A leucine on one helix of this BAG domain-containing protein offers an antibody a hydrophobic foothold, with small residues beside it and charged ones around the rim. The structures and changes in binding described here all come from computation, and none has been checked by experiment.

The target sequence is: MSEQLEEKKPKFDKEFSAKLFVALDNLALELATVEDENIRKSELYKRAQEVIKILKEIREKTTK

The starting Fv, numbered sequentially along each chain, is: VH: QVQLKESGPGLVAPSQSLSITCTVSGFSLKRSIVHWVRQPPGKGLEWLGVILGGGDTVYNSALMSRVSISKDNSKSQVFLKMKSLQTDDTAMYYCARASRIGPGSGWALDYWGQGTSVTVSS VL: QAVVTQESALTTSPGETVTLTCRSSTGADLRGYSVNWVQEKPDHLFTGLIGGDGARVPGVPARFSGSLIGDKAALTITGAQTEDEAIYFCALRRTFVFVFGGGTKLTVL

In silico complex, binder last:
């Protein structure tokens, strides 16, 4: 039903997902080197870690 | 200036435990990602695990029951411990740093220690 | 788990262009990985050459370049020199985990 009413959206293909997961991995590496305690306690840092965790779970479920 | 140096026991008896220390200089261990890798004689490289700036670790799934990595930032030392050693654990053991090559660029294992030889034999 | 395959040995001559390859043994697409290259010279002397996205580690000569196309990563040495005789490992990275290839022994003569 919703398929007939929805706008055409880009497919989640291998090239798009590869770019996404490489970017995610690089963000995780950057966060792994942060030492400033004010940054590590910030909402920004916490939300970035949360996004990384969620996207890694999605990768596990979709790439195997 | 960036240097990593491994120090280990050399010879270990089967079923015993291994402790290797990686002493680093020229960079802040607290902000760094350090990997452990080994090379059995005449063979390729096997990744063992990593310790992150905040102290979290990730291990090779095939070895995770036997491998532990920790560090002491104040001493600039990273520690690898392995238990239940067998003769096929004989190898050169290395620590290596991962770093971003430049702003907006990828990451590399840019600096490696000289390695320390570990032989598991009676 | 994932097995990474490299040529066991290659021979080239000074001044020639040589390409070393790295791929998943299952044929998996490598574009979702960050591919690194590491050089081992005699007496277990390891140095990083190429990081993710093909960037050269500072101090690595410009003759070394990395590329990634589909299921194949490549290290190209444009104008090989005798000092490039070494073993070259590729390493696939996914976040914090590495899987190394078996290494390619490059002979330059």
């Amino acid at each position: 039903m919703s398929e007939q009413l929805e706008e055409k959206k880009p497919k989640f293909d291998k090239e798009f997902s590869a770019k996404l997961f490489v970017a995610l991995d690089n963000l995780a590496l950057e966060l792994a080197t942060v030492e400033d305690e004010n940054i590590r306690k910030s909402e920004l840092y916490k939300r970035a870690q949360e996004v990384i965790k969620i996207l890694k779970e999605i990768r596990e479920k979709t790439t195997k | 200036q960036v240097q990593l140096k491994e120090s280990g026991p050399g010879l270990v008896a089967p079923s015993q435990s291994l402790s290797i220390t990686c002493t680093v200089s020229g960079f802040s261990l607290k902000r760094s990602i350090v990997h452990w890798v080994r090379q059995p004689p005449g063979k390729g490289l096997e990744w063992l695990g990593v310790i992150l700036g905040g102290g979290d670790t990730v291990y090779n799934s095939a070895l995770m029951s036997r491998v532990s990595i920790s560090k002491d930032n104040s001493k600039s030392q990273v520690f690898l411990k392995m238990k239940s050693l067998q003769t096929d654990d004989t190898a050169m053991y290395y620590c290596a740093r991962a770093s971003r090559i430049g702003p907006g660029s990828g990451w590399a294992l840019d600096y490696w220690g000289q390695g320390t030889s570990v032989t598991v034999s009676s | 788990q994932a097995v990474v395959t490299q040529e066991s040995a290659l021979t080239t001559s000074p001044g020639e262009t040589v390409t070393l390859t790295c791929r998943s043994s299952t044929g998996a697409d490598l574009r979702g990985y960050s591919v690194n290259w590491v050089q081992e010279k005699p007496d277990h002397l390891f140095t990083g050459l190429i990081g993710g996205d093909g960037a050269r580690v500072p101090g690595v000569p410009a003759r070394f370049s990395g590329s990634l196309i589909g299921d194949k990563a490549a290290l190209t040495i444009t104008g090989a020199q005798t000092e490039d005789e070494a073993i070259y490992f590729c390493a696939l990275r996914r976040t914090f985990v590495f899987v190394f290839g078996g290494g390619t022994k490059l002979t330059v003569l």

That leucine is L29. VH W107 and I33 and VL R93 and F96 gather around it, together also covering the target's A28, E30, A32 and T33. VH R100 forms a salt bridge with E30, and VH G53 hydrogen-bonds to A32, backbone to backbone. On one flank, VH K30 and R31 rest against the target's E35. On the other, VL T95 hydrogen-bonds to the target's D25 and R59, while VL R94 lies close to the like charge of R59. This Fv is the first baseline.

The first design changes VL Y to N at position 33 and T to H at position 95, and is predicted to bind worse. Position 33 only grazes the target's V22 either way. In CDR-L3, histidine keeps the backbone bond to D25 and the packing on K56 but loses threonine's other hydrogen bonds, to D25 and R59. Its ring may fit this polar spot poorly.

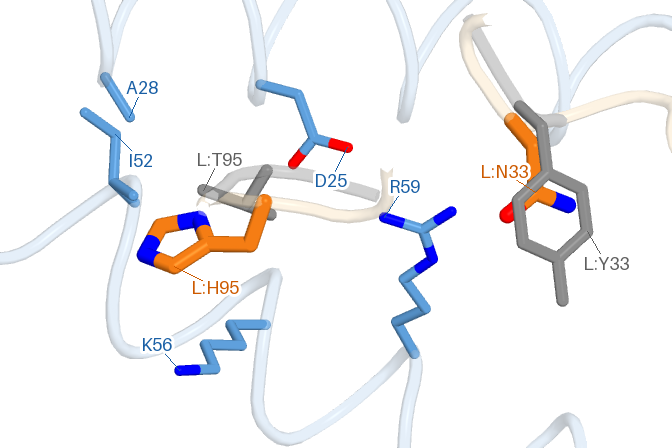
VL T95H and Y33N near target D25, K56 and R59, with old side chains gray, new ones orange and target residues blue. The close-ups each come from a single predicted structure, whose polar contacts are dashed; only those that persist from model to model count as bonds in the text.

With VH W to L at position 107 and VL F to Y at position 96, predicted affinity falls sharply. No reliable pose emerges, so the new contacts are unknown. Both original rings cover L29, and shrinking one while adding a hydroxyl to the other plausibly spoils that hydrophobic fit.

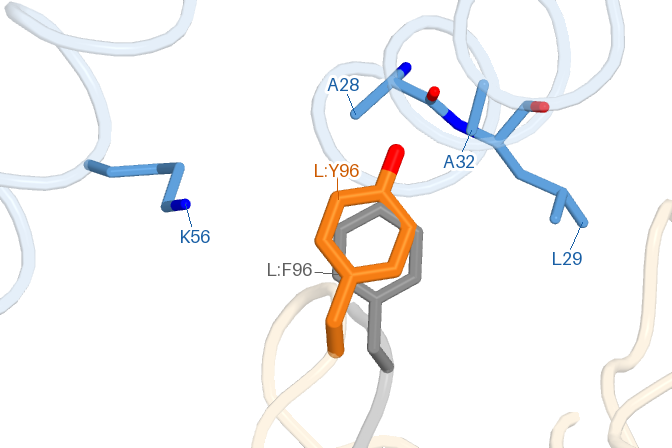
VL F96Y beside target A28, L29 and A32.

Combining VH I to P at position 33 with VL D to E at position 29 is computed to be strongly unfavorable. Again the complex cannot be modelled with confidence. The aspartate only brushes the target's K14, whereas the isoleucine lies on L29, A32 and T33, so a proline distorting CDR-H1 is the likelier cause.

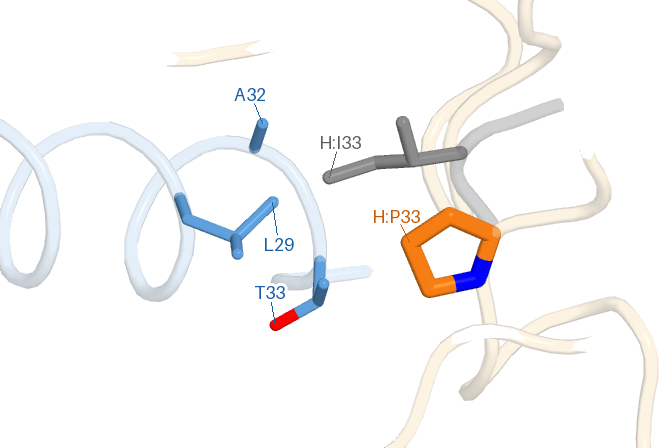
VH I33P with target L29, A32 and T33.

Next, VH G to S at position 54 with VL D to N at position 29 is predicted to weaken binding. Serine skims the target's A32 and R40 just as glycine does. The faint K14 contact disappears along with the VL charge, and VH I33 slips off L29, but these small shifts do not clearly explain the result.

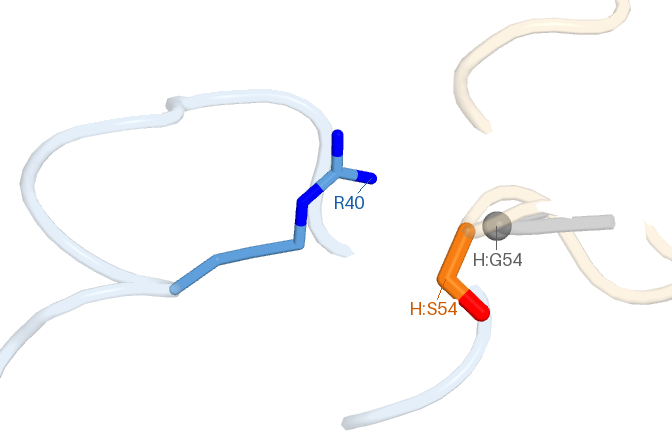
VH G54S near target R40.

Mutating VH G to E at both positions 53 and 54 gives a design predicted to bind much worse. Its pose is uncertain. These CDR-H2 glycines approach the target at A32, and two long acidic side chains could crowd the backbone bond there or repel nearby E35.

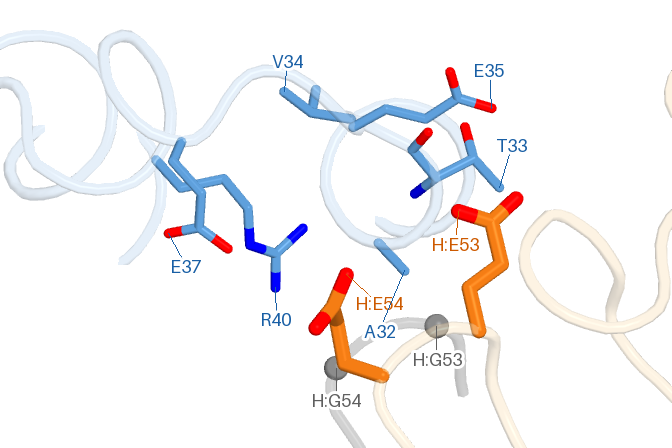
VH G53E and G54E facing target A32, T33, E35 and R40.

For VH R to Y at position 31 with VL R to K at position 94, predicted affinity drops steeply. The first removes a positive charge beside the target's E35, and the second keeps one beside R59. Without a dependable pose, neither can be singled out.

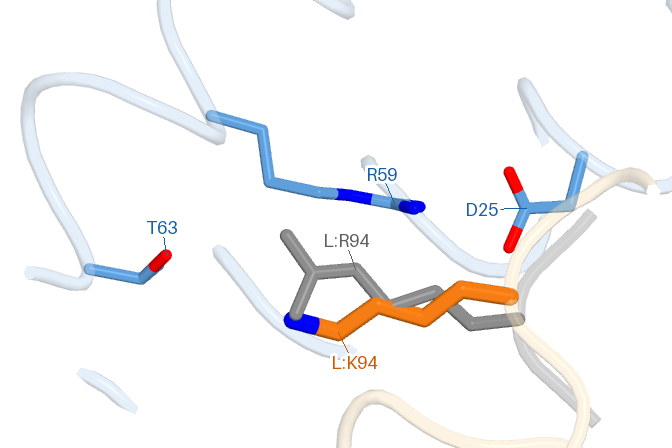
VL R94K near target D25, R59 and T63.

VH R to H at position 31 plus VL T to R at position 95 is computed to be unfavorable. Here too the placement is doubtful. Arginine would bring bulk and positive charge between the target's K56 and R59, a plausible cost.

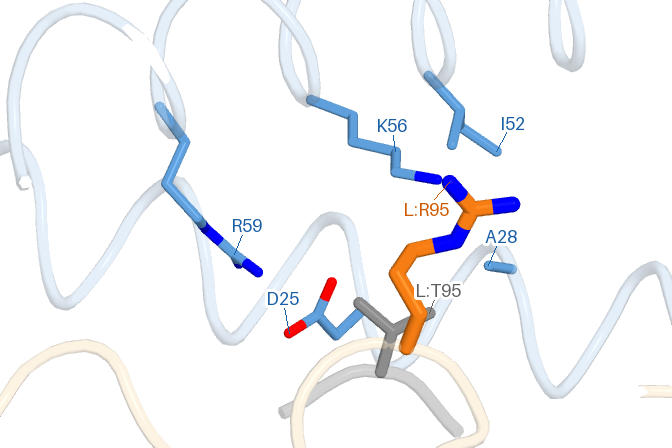
VL T95R among target D25, K56 and R59.

Changing VL R to E at position 94 and T to S at position 95 is predicted to weaken binding. Glutamate turns the repulsion with the target's R59 into a salt bridge, yet the pair still loses ground. Serine keeps the backbone bond to D25 and gains a hydrogen bond to K56, but gives up threonine's packing and other bonds. An attractive new charge pair does not guarantee a better design.

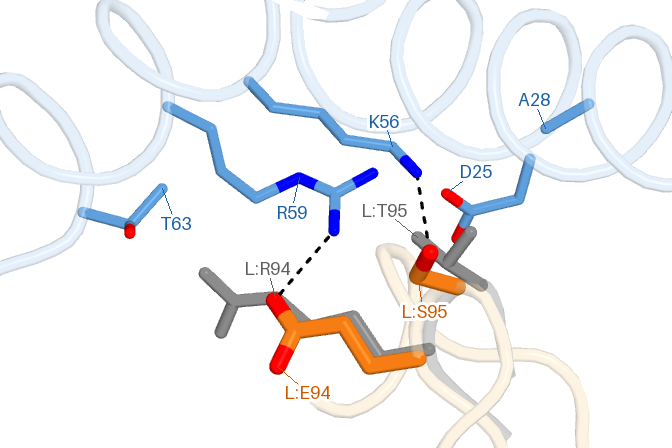
VL R94E and T95S with target D25, K56 and R59.

VH G to A at position 53 together with S to G at position 105 is predicted to strengthen binding. Alanine preserves the backbone bond to A32 and adds contact with T33, suggesting room for a methyl group. G105 in CDR-H3 comes just within reach of the target's N26, while VH I33 loses L29. Both mutations enter the baseline.

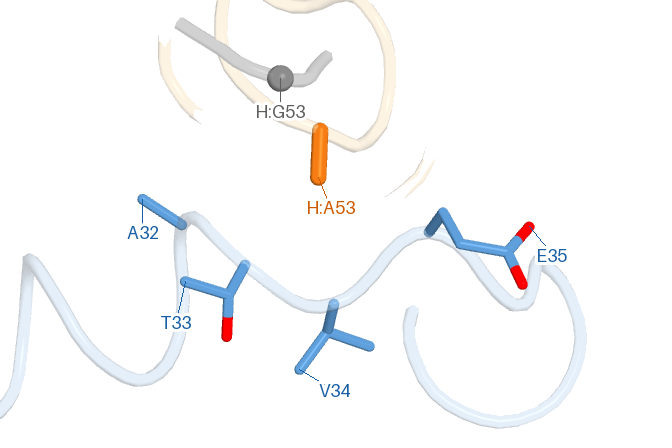
VH G53A against target A32 and T33.

A design with VH W to Y at position 107, VL D to A at position 29 and VL R to K at position 31 is predicted to bind far worse. Tyrosine still reaches the target's L29 but no longer E30 or T33, so tryptophan's broader face probably matters. CDR-L1 also sheds light contacts with K14, E15 and V22, and VL T95 loses its bond to R59. A new salt bridge from VH K30 to E35 does not compensate.

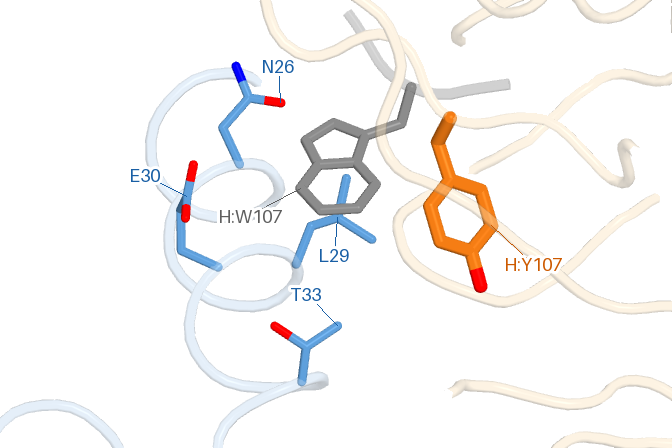
VH W107Y over target L29, E30 and T33.

With VH L to Q at position 52 and VL T to N at position 95, predicted affinity rises. Glutamine sits on A32 as leucine does. Asparagine retains the backbone bond to D25 and both packs against and hydrogen-bonds to K56, a combination that neither histidine nor serine achieves. Elsewhere, VH I33 regains L29, VL R31 pairs with the target's E15 and VL R93 bonds to N26, although VL R94 loses a salt bridge to E60. The pair is carried forward, with the credit undivided.

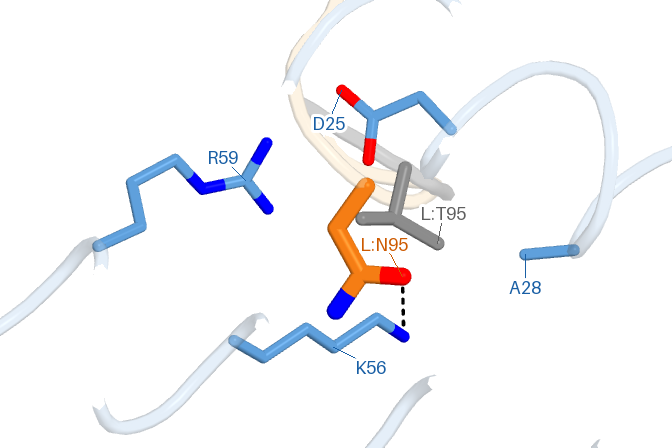
VL T95N beside target D25, K56 and R59.

The combination of VH G to T at position 105, VL R to K at position 94 and VL F to Y at position 96 is computed to be highly unfavorable. Threonine still only grazes N26, and lysine gains a salt bridge to E60 as VL R31 loses its own to E15. More telling, tyrosine holds A28 but lets go of L29 and A32, which suggests that its hydroxyl is unwelcome on this nonpolar patch.

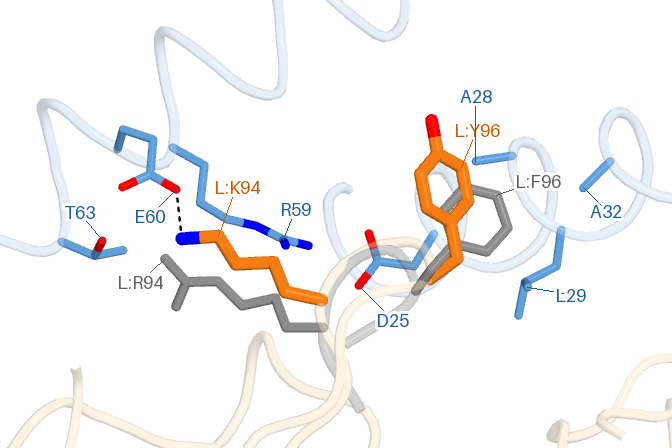
VL R94K and F96Y with target A28, L29, A32, R59 and E60.

VH K to E at position 30 with G to D at position 54 is predicted to weaken binding greatly. No trustworthy pose results. Both positions border the target's E35 in the baseline, so repulsion is a reasonable guess, and position 54 may also need glycine's flexibility.

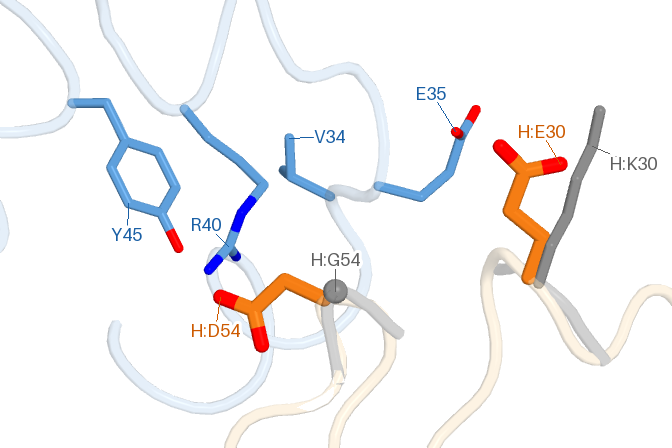
VH K30E and G54D, laid onto the baseline's pose, near target E35 and R40.

In CDR-L1, VL G to D at position 32 and S to T at position 34 yield a design predicted to bind better. Aspartate trades glancing contacts for a salt bridge with the target's R59, and threonine edges toward V22 and N26. VL R94 moves from R59 to F21 and E60, and VL R93 pairs with D25, though VL N95 stops packing on K56. Better charge matching may underlie the gain. This becomes the baseline.

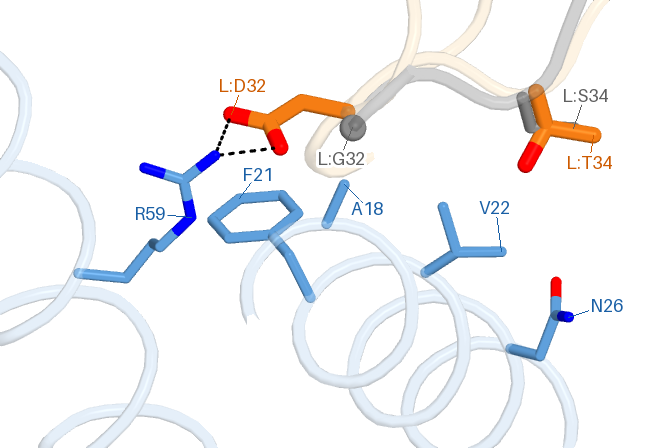
VL G32D and S34T with target F21, V22, N26 and R59.

Mutating VH R to S at position 31, VH I to L at position 33 and VL R to G at position 93 is predicted to strengthen binding. The contacts do not explain why. Serine stays peripheral, leucine keeps the target's T33 but not A32, and glycine gives up arginine's hold on D25, N26 and L29. Salt bridges from VH D56 to R40 and from VL R94 to E60 also vanish. All three mutations are kept.

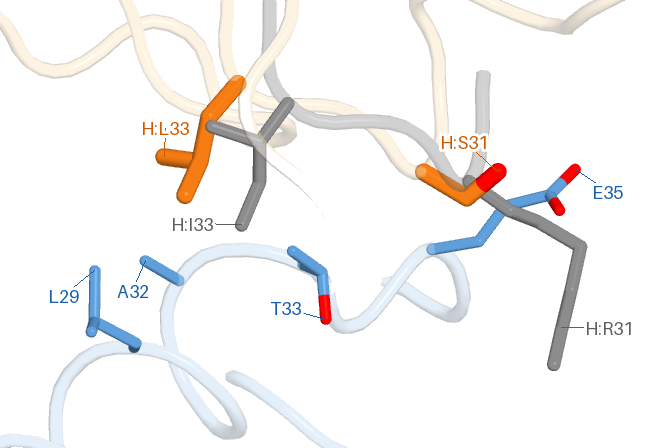
VH R31S and I33L near target A32, T33 and E35.

That design is the best of the run, with a confidently modelled interface and a predicted affinity far above the starting Fv's. In its model, VL D32 pairs with the target's K14 instead of R59, VL R94 is back beside R59, and VL Y33 and R94 hydrogen-bond to the backbone of K64. The shifting partners make these rim contacts less certain than the center.

Its sequence is: VH: QVQLKESGPGLVAPSQSLSITCTVSGFSLKSSLVHWVRQPPGKGLEWLGVIQAGGDTVYNSALMSRVSISKDNSKSQVFLKMKSLQTDDTAMYYCARASRIGPGGGWALDYWGQGTSVTVSS VL: QAVVTQESALTTSPGETVTLTCRSSTGADLRDYTVNWVQEKPDHLFTGLIGGDGARVPGVPARFSGSLIGDKAALTITGAQTEDEAIYFCALGRNFVFVFGGGTKLTVL

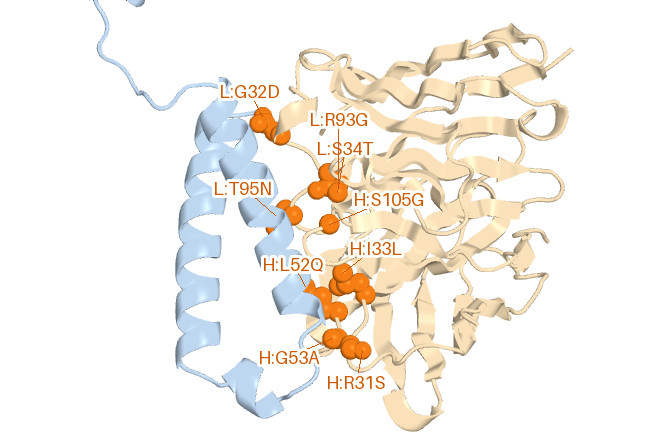
The whole final complex, target pale blue and binder pale orange, with side chains that differ from the start as orange spheres.

The predictions favor covering the target's L29 and its neighbors with tryptophan at VH 107 and phenylalanine at VL 96, with VH R100 paired to E30. Against A32 and T33, they favor a small residue at VH 53 that preserves the backbone bond, glycine at VH 54 and an aliphatic side chain at VH 33. Toward D25 and K56, a compact, neutral hydrogen-bonding residue suits VL 95, with asparagine in the best design, and an acid at VL 32 can find a basic partner on the rim. They disfavor designs with smaller or more polar central aromatics, proline at VH 33, bulky residues at VL 95 or added acids near E35. Since every mutation comes with at least one other, each of these preferences remains an inference.